# Nanobody designs against a DUF1643 domain-containing protein

The target was a DUF1643 domain-containing protein from Bacillota.

Target sequence: MSISIKEHTATIETSEKYAEDELGNRYRYLLKRTWDKEKNIATVIMLNPSKADILKSDKTITSLMNYLIDNNYGSMIVVNMFSYMSTDPKELKNKKDEFEALNNKYIIEASEKADDIIIAWTRENFINKKREVEFIIKSYKNKLKCFRDNKGRVGRHPRDLGQGWELVDYNFKYI

Starting nanobody, numbered sequentially along the chain: EVQLVESGGGLVQAGGSLRLSCVASGIILSNHFMAWYRQPPGNERDWVATIHRRTTVYADSVKGRFTVSRDNAKNTLYLQMNSLEPEDTATYYCWDVESVIWGQGTLVTVSS

In silico complex, binder last:
Amino acid sequence: MSISIKEHTATIETSEKYAEDELGNRYRYLLKRTWDKEKNIATVIMLNPSKADILKSDKTITSLMNYLIDNNYGSMIVVNMFSYMSTDPKELKNKKDEFEALNNKYIIEASEKADDIIIAWTRENFINKKREVEFIIKSYKNKLKCFRDNKGRVGRHPRDLGQGWELVDYNFKYI
Amino acid sequence: EVQLVESGGGLVQAGGSLRLSCVASGIILSNHFMAWYRQPPGNERDWVATIHRRTTVYADSVKGRFTVSRDNAKNTLYLQMNSLEPEDTATYYCWDVESVIWGQGTLVTVSS
């Protein structure tokens, strides 16, 4: 009996689109990762950018990517309701509104490219922003999904993404 | 080059009405997602309304009081503002979702 050694190689293409204002604030509009160009594209719409960058992952991005791989997707595009990369409320006053407003363009572009659009924002707050986002993606209604957890709770944030969570149809709530 | 020019602002008493205009050049306005934003003094810009084709959506604070319309022949977007409140005091901007250019805006002041 001979032992055969095999070598497999994988490539992940990662890219981001962002802007910086004159104060050095960063607005990340889109984070994309592609590991199989022949498979489906999932766009995930979250609240605001995670700490992940083009190379480093955090818990949320790792959990999303693993879930999408296991569910036969080949690309992940992350967009957000808000592009500004600070979560400190005191820093929000430094935000430049014209840089933030451009975010909706990238939500539309990511939605057009997607096979499925996963709504992964919070349950409460930001009703006007959610209405604005739901309106600009209204023509992609047939692609809309969200997470349902093991207890049947719908619209869960992917930070807690666990085994047995599934994608279900998302229905507009605010338009 | 895209240009958006807002006009029609002014001073009005609470309960009054104003109509704002946004004249566009460099785009065909009816083909785009177009929005109105406003910036209260000392505050962030807030979304007011978005129009696409034949449908419009409004922020809660203006729903039922504000109406967006357009005149395709003049390539002009309108914001009809009724039942104005002091909280509506702001500089109003129109915005093409695909554009990076804001106009200078038009100031609306609502006195009590």

All structures and effects on binding described here were computed, not measured.

## CDR1, CDR2 and the target's F135

The first design made three substitutions in the binder: F33R, T50I and T55W. F33, in CDR1, had rested against the target's I108, F135 and I136, while both CDR2 threonines lay against F135. The predicted outcome for binding was a steep decline, and the nanobody could not be placed reliably. A charge on that hydrophobic patch or extra bulk around F135 could each have been responsible. The starting sequence remained the working design.

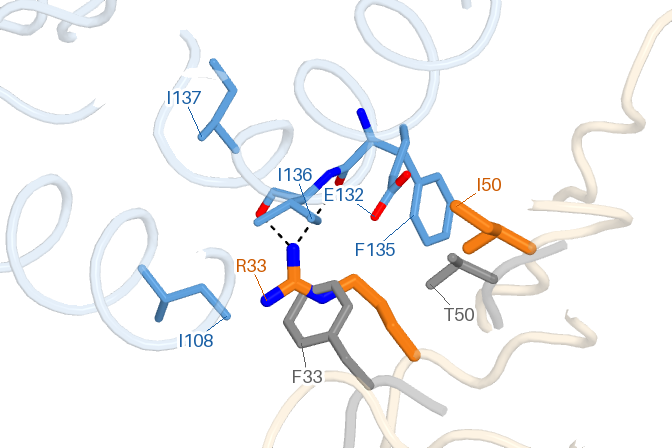
F33R and T50I near the target's I108, E132, F135, I136 and I137, with old side chains in gray, new ones in orange and target residues in blue. Dashes in these pictures mark polar contacts in a single prediction; the text follows the consensus of the predictions, so the two can differ.

For T56S, at a CDR2 position that only grazed the target's F135, the predicted verdict was favorable. Serine made the same marginal contact, so the interface did not explain the gain, although losing a methyl group may have eased the loop's conformation. T56S was carried into the working design.

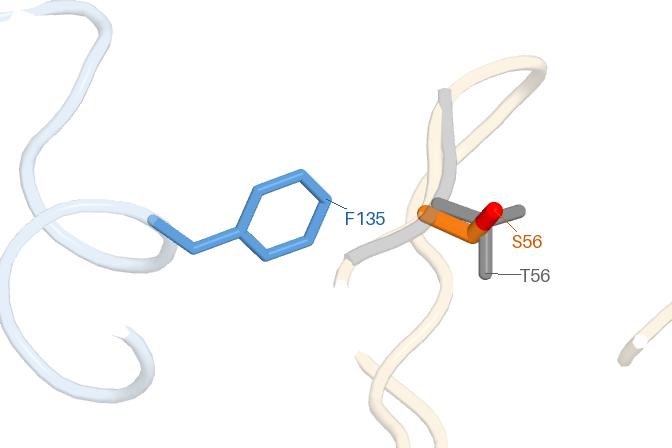
T56S beside the target's F135.

V57L lengthened the neighboring side chain, which had sat against the target's R131 and F135. Predicted binding was sharply down, with no dependable binding pose, and valine stayed. Since leucine is also hydrophobic, the difficulty was probably shape: this site seemed to suit the shorter, β-branched residue.

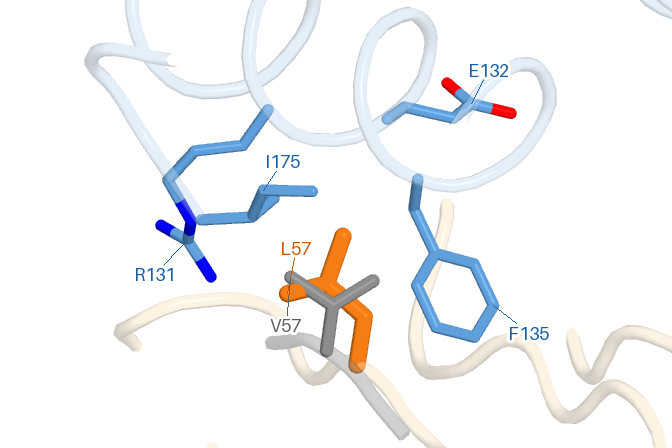
V57L among the target's R131, E132, F135 and I175.

The next design combined F33V, T50E and A59N. In the working design, F33 met the target's F135 and I136, T50 met F135, and A59 brushed N128 and R131. The modelled result was a large decline, without a credible pose, and none was kept. Valine offers less hydrophobic surface than phenylalanine, and glutamate would bring a charge against an aromatic ring, but the effects could not be separated.

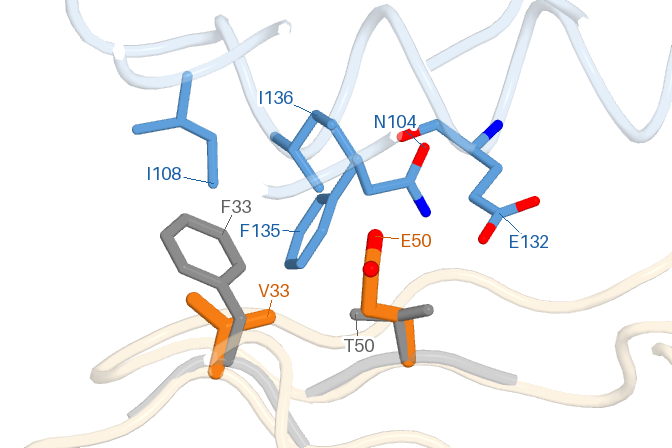
F33V and T50E, laid onto the earlier design's pose, with the target's N104, I108, E132, F135 and I136.

## The CDR2 strand beside F135 and R131

I51L and Y58N were tried together. I51 was at the fringe of the target's F135, and Y58 formed a backbone hydrogen bond with its R131. The computed verdict was unfavorable, and the pair was dropped. L51 still skimmed F135, but N58 lost the hydrogen bond and hardly reached R131. A side chain does not make that kind of bond directly, so either substitution may have shifted the strand.

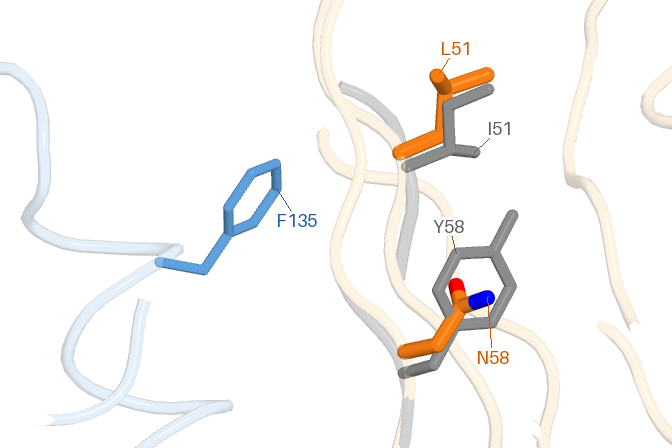
Y58N and I51L with the target's F135.

S56H put an imidazole where serine had lightly touched the target's F135. Expected binding fell a long way, and the complex no longer had a well-defined arrangement. Serine was retained. Together with T56S, this suggested that the position preferred a small residue despite its slight contact.

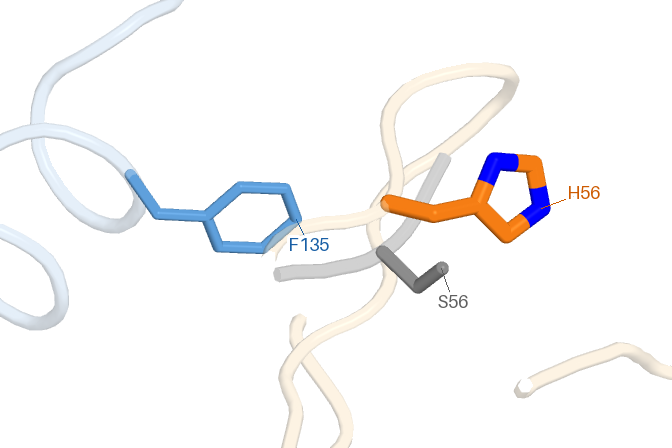
S56H next to the target's F135.

I51L was then paired with Y58I, again altering the binder's glancing contact with F135 and the residue whose backbone bonded to R131. The predicted outcome was a large decline, with no reliable pose, and both were discarded. The aromatic ring at 58 may have supported the strand, but I51L was present in both pairs and could equally have contributed.

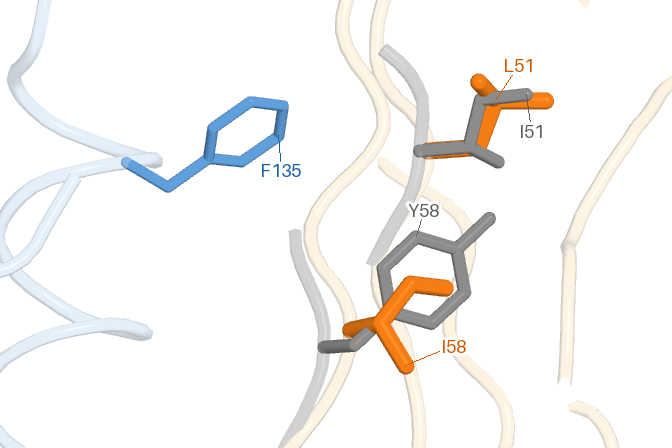
Y58I and I51L, laid onto the earlier design's pose, with the target's F135.

For S56Q, which replaced the serine at the edge of the target's F135 with a longer, flexible amide, the predicted verdict was unfavorable. Glutamine just reached F135 and gained no new partner. The contacts gave no reason for the loss, though it fitted a preference for a small residue, and S56 stayed.

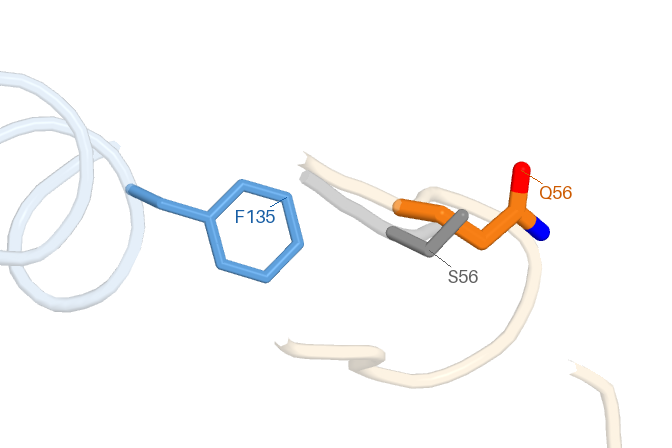
Position 56 with the S56Q substitution, near the target's F135.

V57T and Y58F changed the valine lying on the target's R131 and F135 and the tyrosine bonded through its backbone to R131. Modelled binding was far down, the pose became uncertain, and neither was adopted. Threonine preserves valine's shape but adds polarity, while phenylalanine removes tyrosine's hydroxyl. Either could have mattered, so valine's hydrophobicity may have counted alongside its shape.

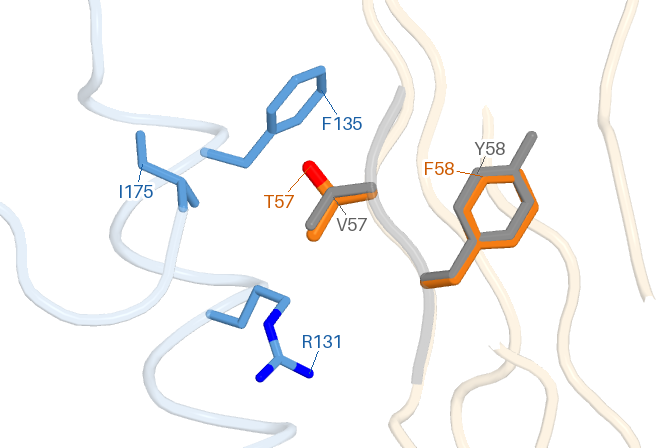
V57T and Y58F, laid onto the earlier design's pose, with the target's R131, F135 and I175.

## The CDR2 turn and its flanks

T55V exchanged a hydroxyl for a methyl on a binder residue that leaned on the target's F135. The predicted outcome was a severe decline, with no trustworthy placement, so threonine remained. The two residues are nearly the same size, which pointed to a role for the hydroxyl, perhaps in organizing the turn or facing solvent. T55 had shown no hydrogen bond to the target.

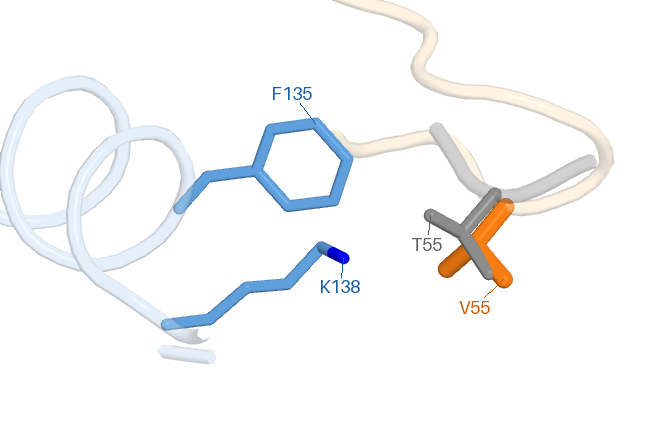
T55V with the target's F135 and K138.

The following design carried H52D and A59P. H52 had rested on the target's F135, and A59 had barely reached N128 and R131. The computed verdict was favorable. D52 kept the F135 contact and added a salt bridge to the target's K138, while P59 settled against N128. Charge pairing at the rim of a hydrophobic patch was a plausible explanation, as was a stiffer backbone, but neither substitution was tested alone. Both entered the working design.

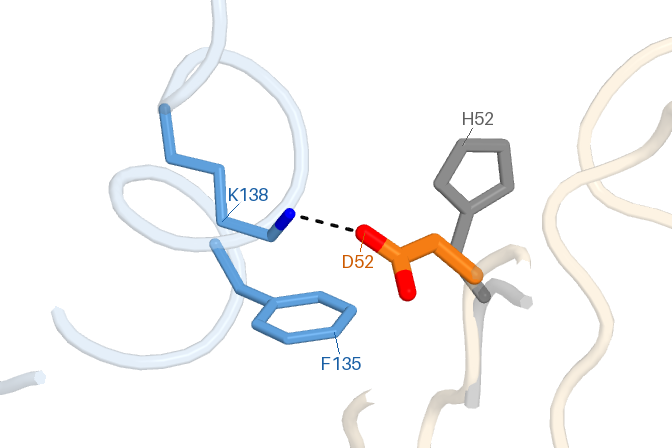
H52D alongside the target's F135 and K138.

I28S, R54D and P59A came next. Neither I28 in CDR1 nor R54 in CDR2 had a persistent target contact, whereas P59 lay against the target's N128. Predicted binding was up, and all three were carried forward. S28 and D54 made no lasting contacts either, A59 returned to brushing N128 and R131, and D52 now nestled against K138 as well as pairing with its charge. Replacing arginine with aspartate may have made the loop more compatible with that lysine, but the credit could not be assigned. The proline was evidently dispensable in this setting.

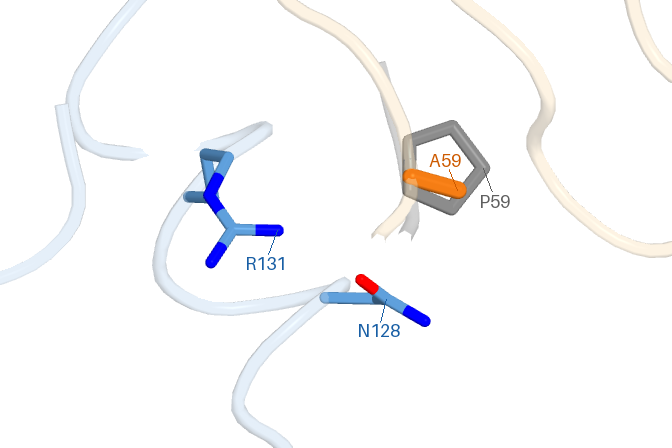
P59A near the target's N128 and R131.

T50L and D52E enlarged two binder residues that lay on the target's F135, with D52 also contacting K138 and forming the salt bridge. The modelled outcome was a large decline, and the pair was not kept. L50 reached the target's E132 as well as F135, and E52 held the salt bridge and the F135 contact but no longer packed against K138. In the framework, W47 gained a hydrogen bond to the backbone of the target's N128, while D46 came close to the similarly charged E132. The longer side chains may have nudged the binder into a poorer fit.

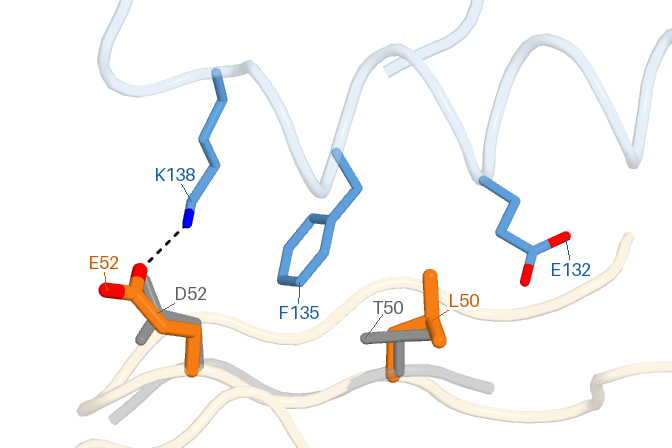
D52E and T50L with the target's E132, F135 and K138.

## CDR3 together with CDR1 and CDR2

S56T restored the original threonine at the margin of the target's F135, and V97L extended a CDR3 residue that sat on the target's N104. The predicted verdict was strongly unfavorable, and both were set aside. T56 still only grazed F135, while L97 spread across N104, K105 and I108. Threonine had already fared worse than serine, so the reversion probably contributed. The leucine's own effect was unknown, but its wider contact did not rescue the design.

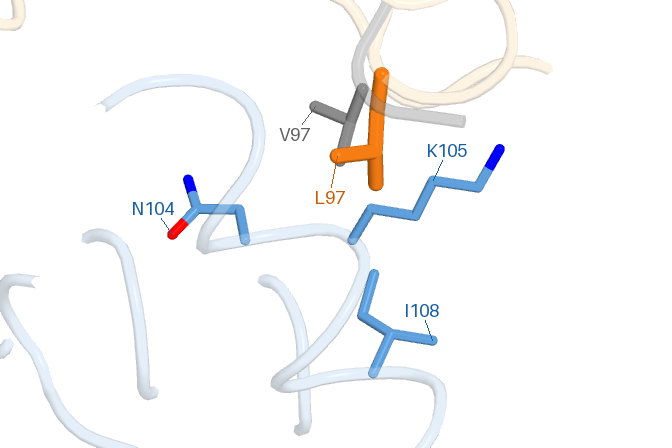
V97L against the target's N104, K105 and I108.

S56M, V57F and V100F added bulk in two loops. In CDR2, S56 had skimmed the target's F135 and V57 had lain on R131 and F135; in CDR3, V100 had met the target's L102. Expected binding dropped sharply, no convincing pose emerged, and the working design stood. Larger residues at 56 and 57 had each been unfavorable alone, so the result said little about V100F.

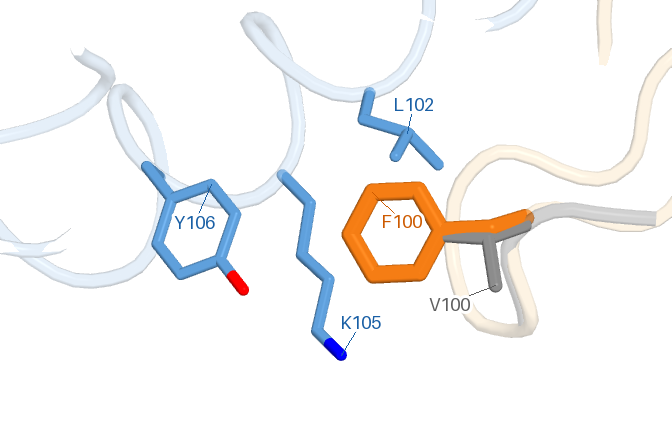
V100F, laid onto the earlier design's pose, with the target's L102, K105 and Y106.

Another design brought together I51V, V57W and V97E. I51 had made slight contact with the target's F135, V57 had covered R131 and F135, and V97 had touched N104. The predicted outcome was a large decline, with the binder's position unresolved, and none was retained. Tryptophan at a site that had not accepted leucine was a likely cause, leaving the other two substitutions hard to judge.

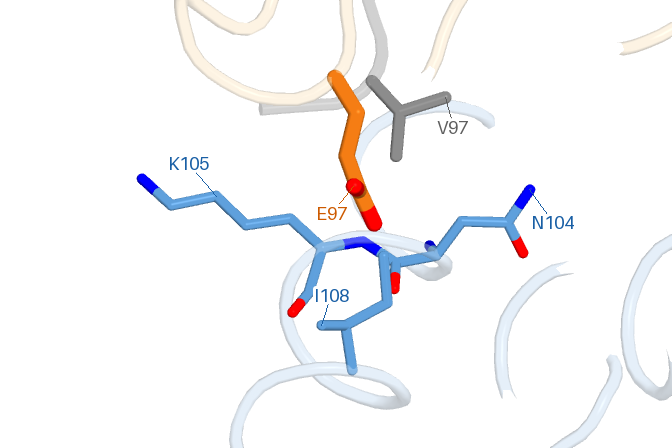
V97E, laid onto the earlier design's pose, with the target's N104, K105 and I108.

F33Y added a hydroxyl to the ring lying on the target's I108, F135 and I136, and V57L accompanied it at the contact with R131 and F135. The computed verdict was strongly unfavorable, again without a reliable pose, and both were dropped. Burying a hydroxyl among hydrophobic residues can be costly, but V57L alone had been enough to cause such a loss earlier.

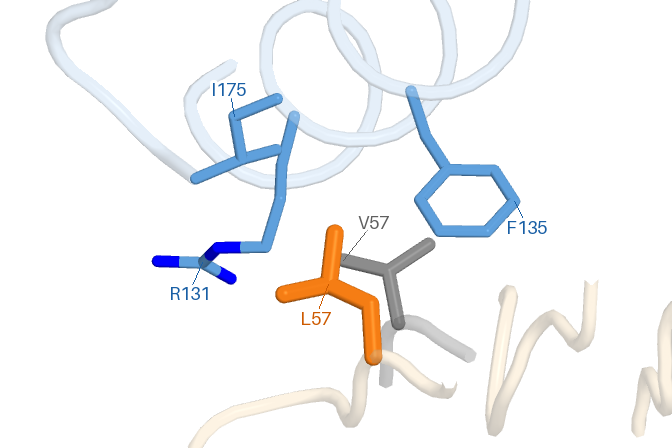
V57L with the target's R131, F135 and I175.

## What this target wants from a binder

The best design overall carried I28S, H52D, R54D and T56S. It was predicted to bind far better than the starting nanobody, and its interface was modelled with confidence.

Final sequence: EVQLVESGGGLVQAGGSLRLSCVASGISLSNHFMAWYRQPPGNERDWVATIDRDTSVYADSVKGRFTVSRDNAKNTLYLQMNSLEPEDTATYYCWDVESVIWGQGTLVTVSS

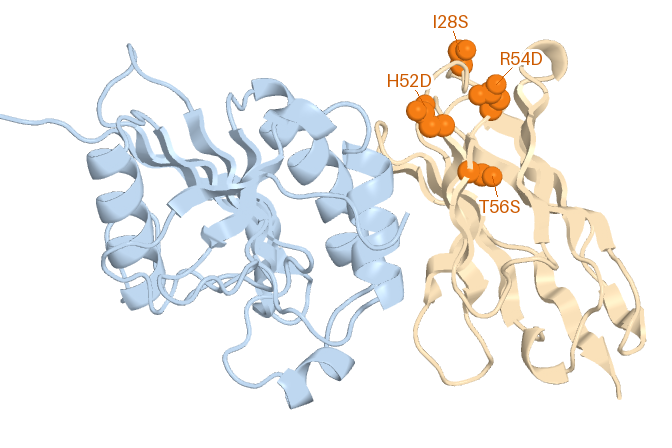
The final complex, with the target in pale blue, the binder in pale orange and side chains that differ from the start as orange spheres.

The predictions favored a close fit around the target's F135, supplied by the binder's F33, T50, D52, T55 and V57, with F33 also covering I108 and I136. The clearest preferences, from single substitutions, were for a hydroxyl-bearing threonine at 55, a small serine at 56 and a compact valine at 57. Combined substitutions gave weaker support for keeping F33, T50, I51 and Y58, and for a short acidic residue at 52 to pair with the target's K138. S28 and D54 belonged to the favored design without touching the target steadily.

The framework supplied much of the remaining interface, and these contacts were never varied. The binder's Y37 hydrogen-bonded to E132, W47 lay across N128, R131 and E132, and R45 made a backbone hydrogen bond with D97. Its E44 and D60 formed salt bridges with the target's K95 and R131, although like charges also lay close, with E44 near D97 and the binder's K63 near R131. In and just after CDR3, the binder's hydrophobic W95, V97, V100 and W102 covered the target's E98, A101, L102 and N104.

The predictions argued against added bulk at binder positions 56 and 57, removal of the hydroxyl at 55, and combinations that disturbed the backbone bond from Y58 to R131. They favored preserving the existing fit over simply enlarging the contact surface.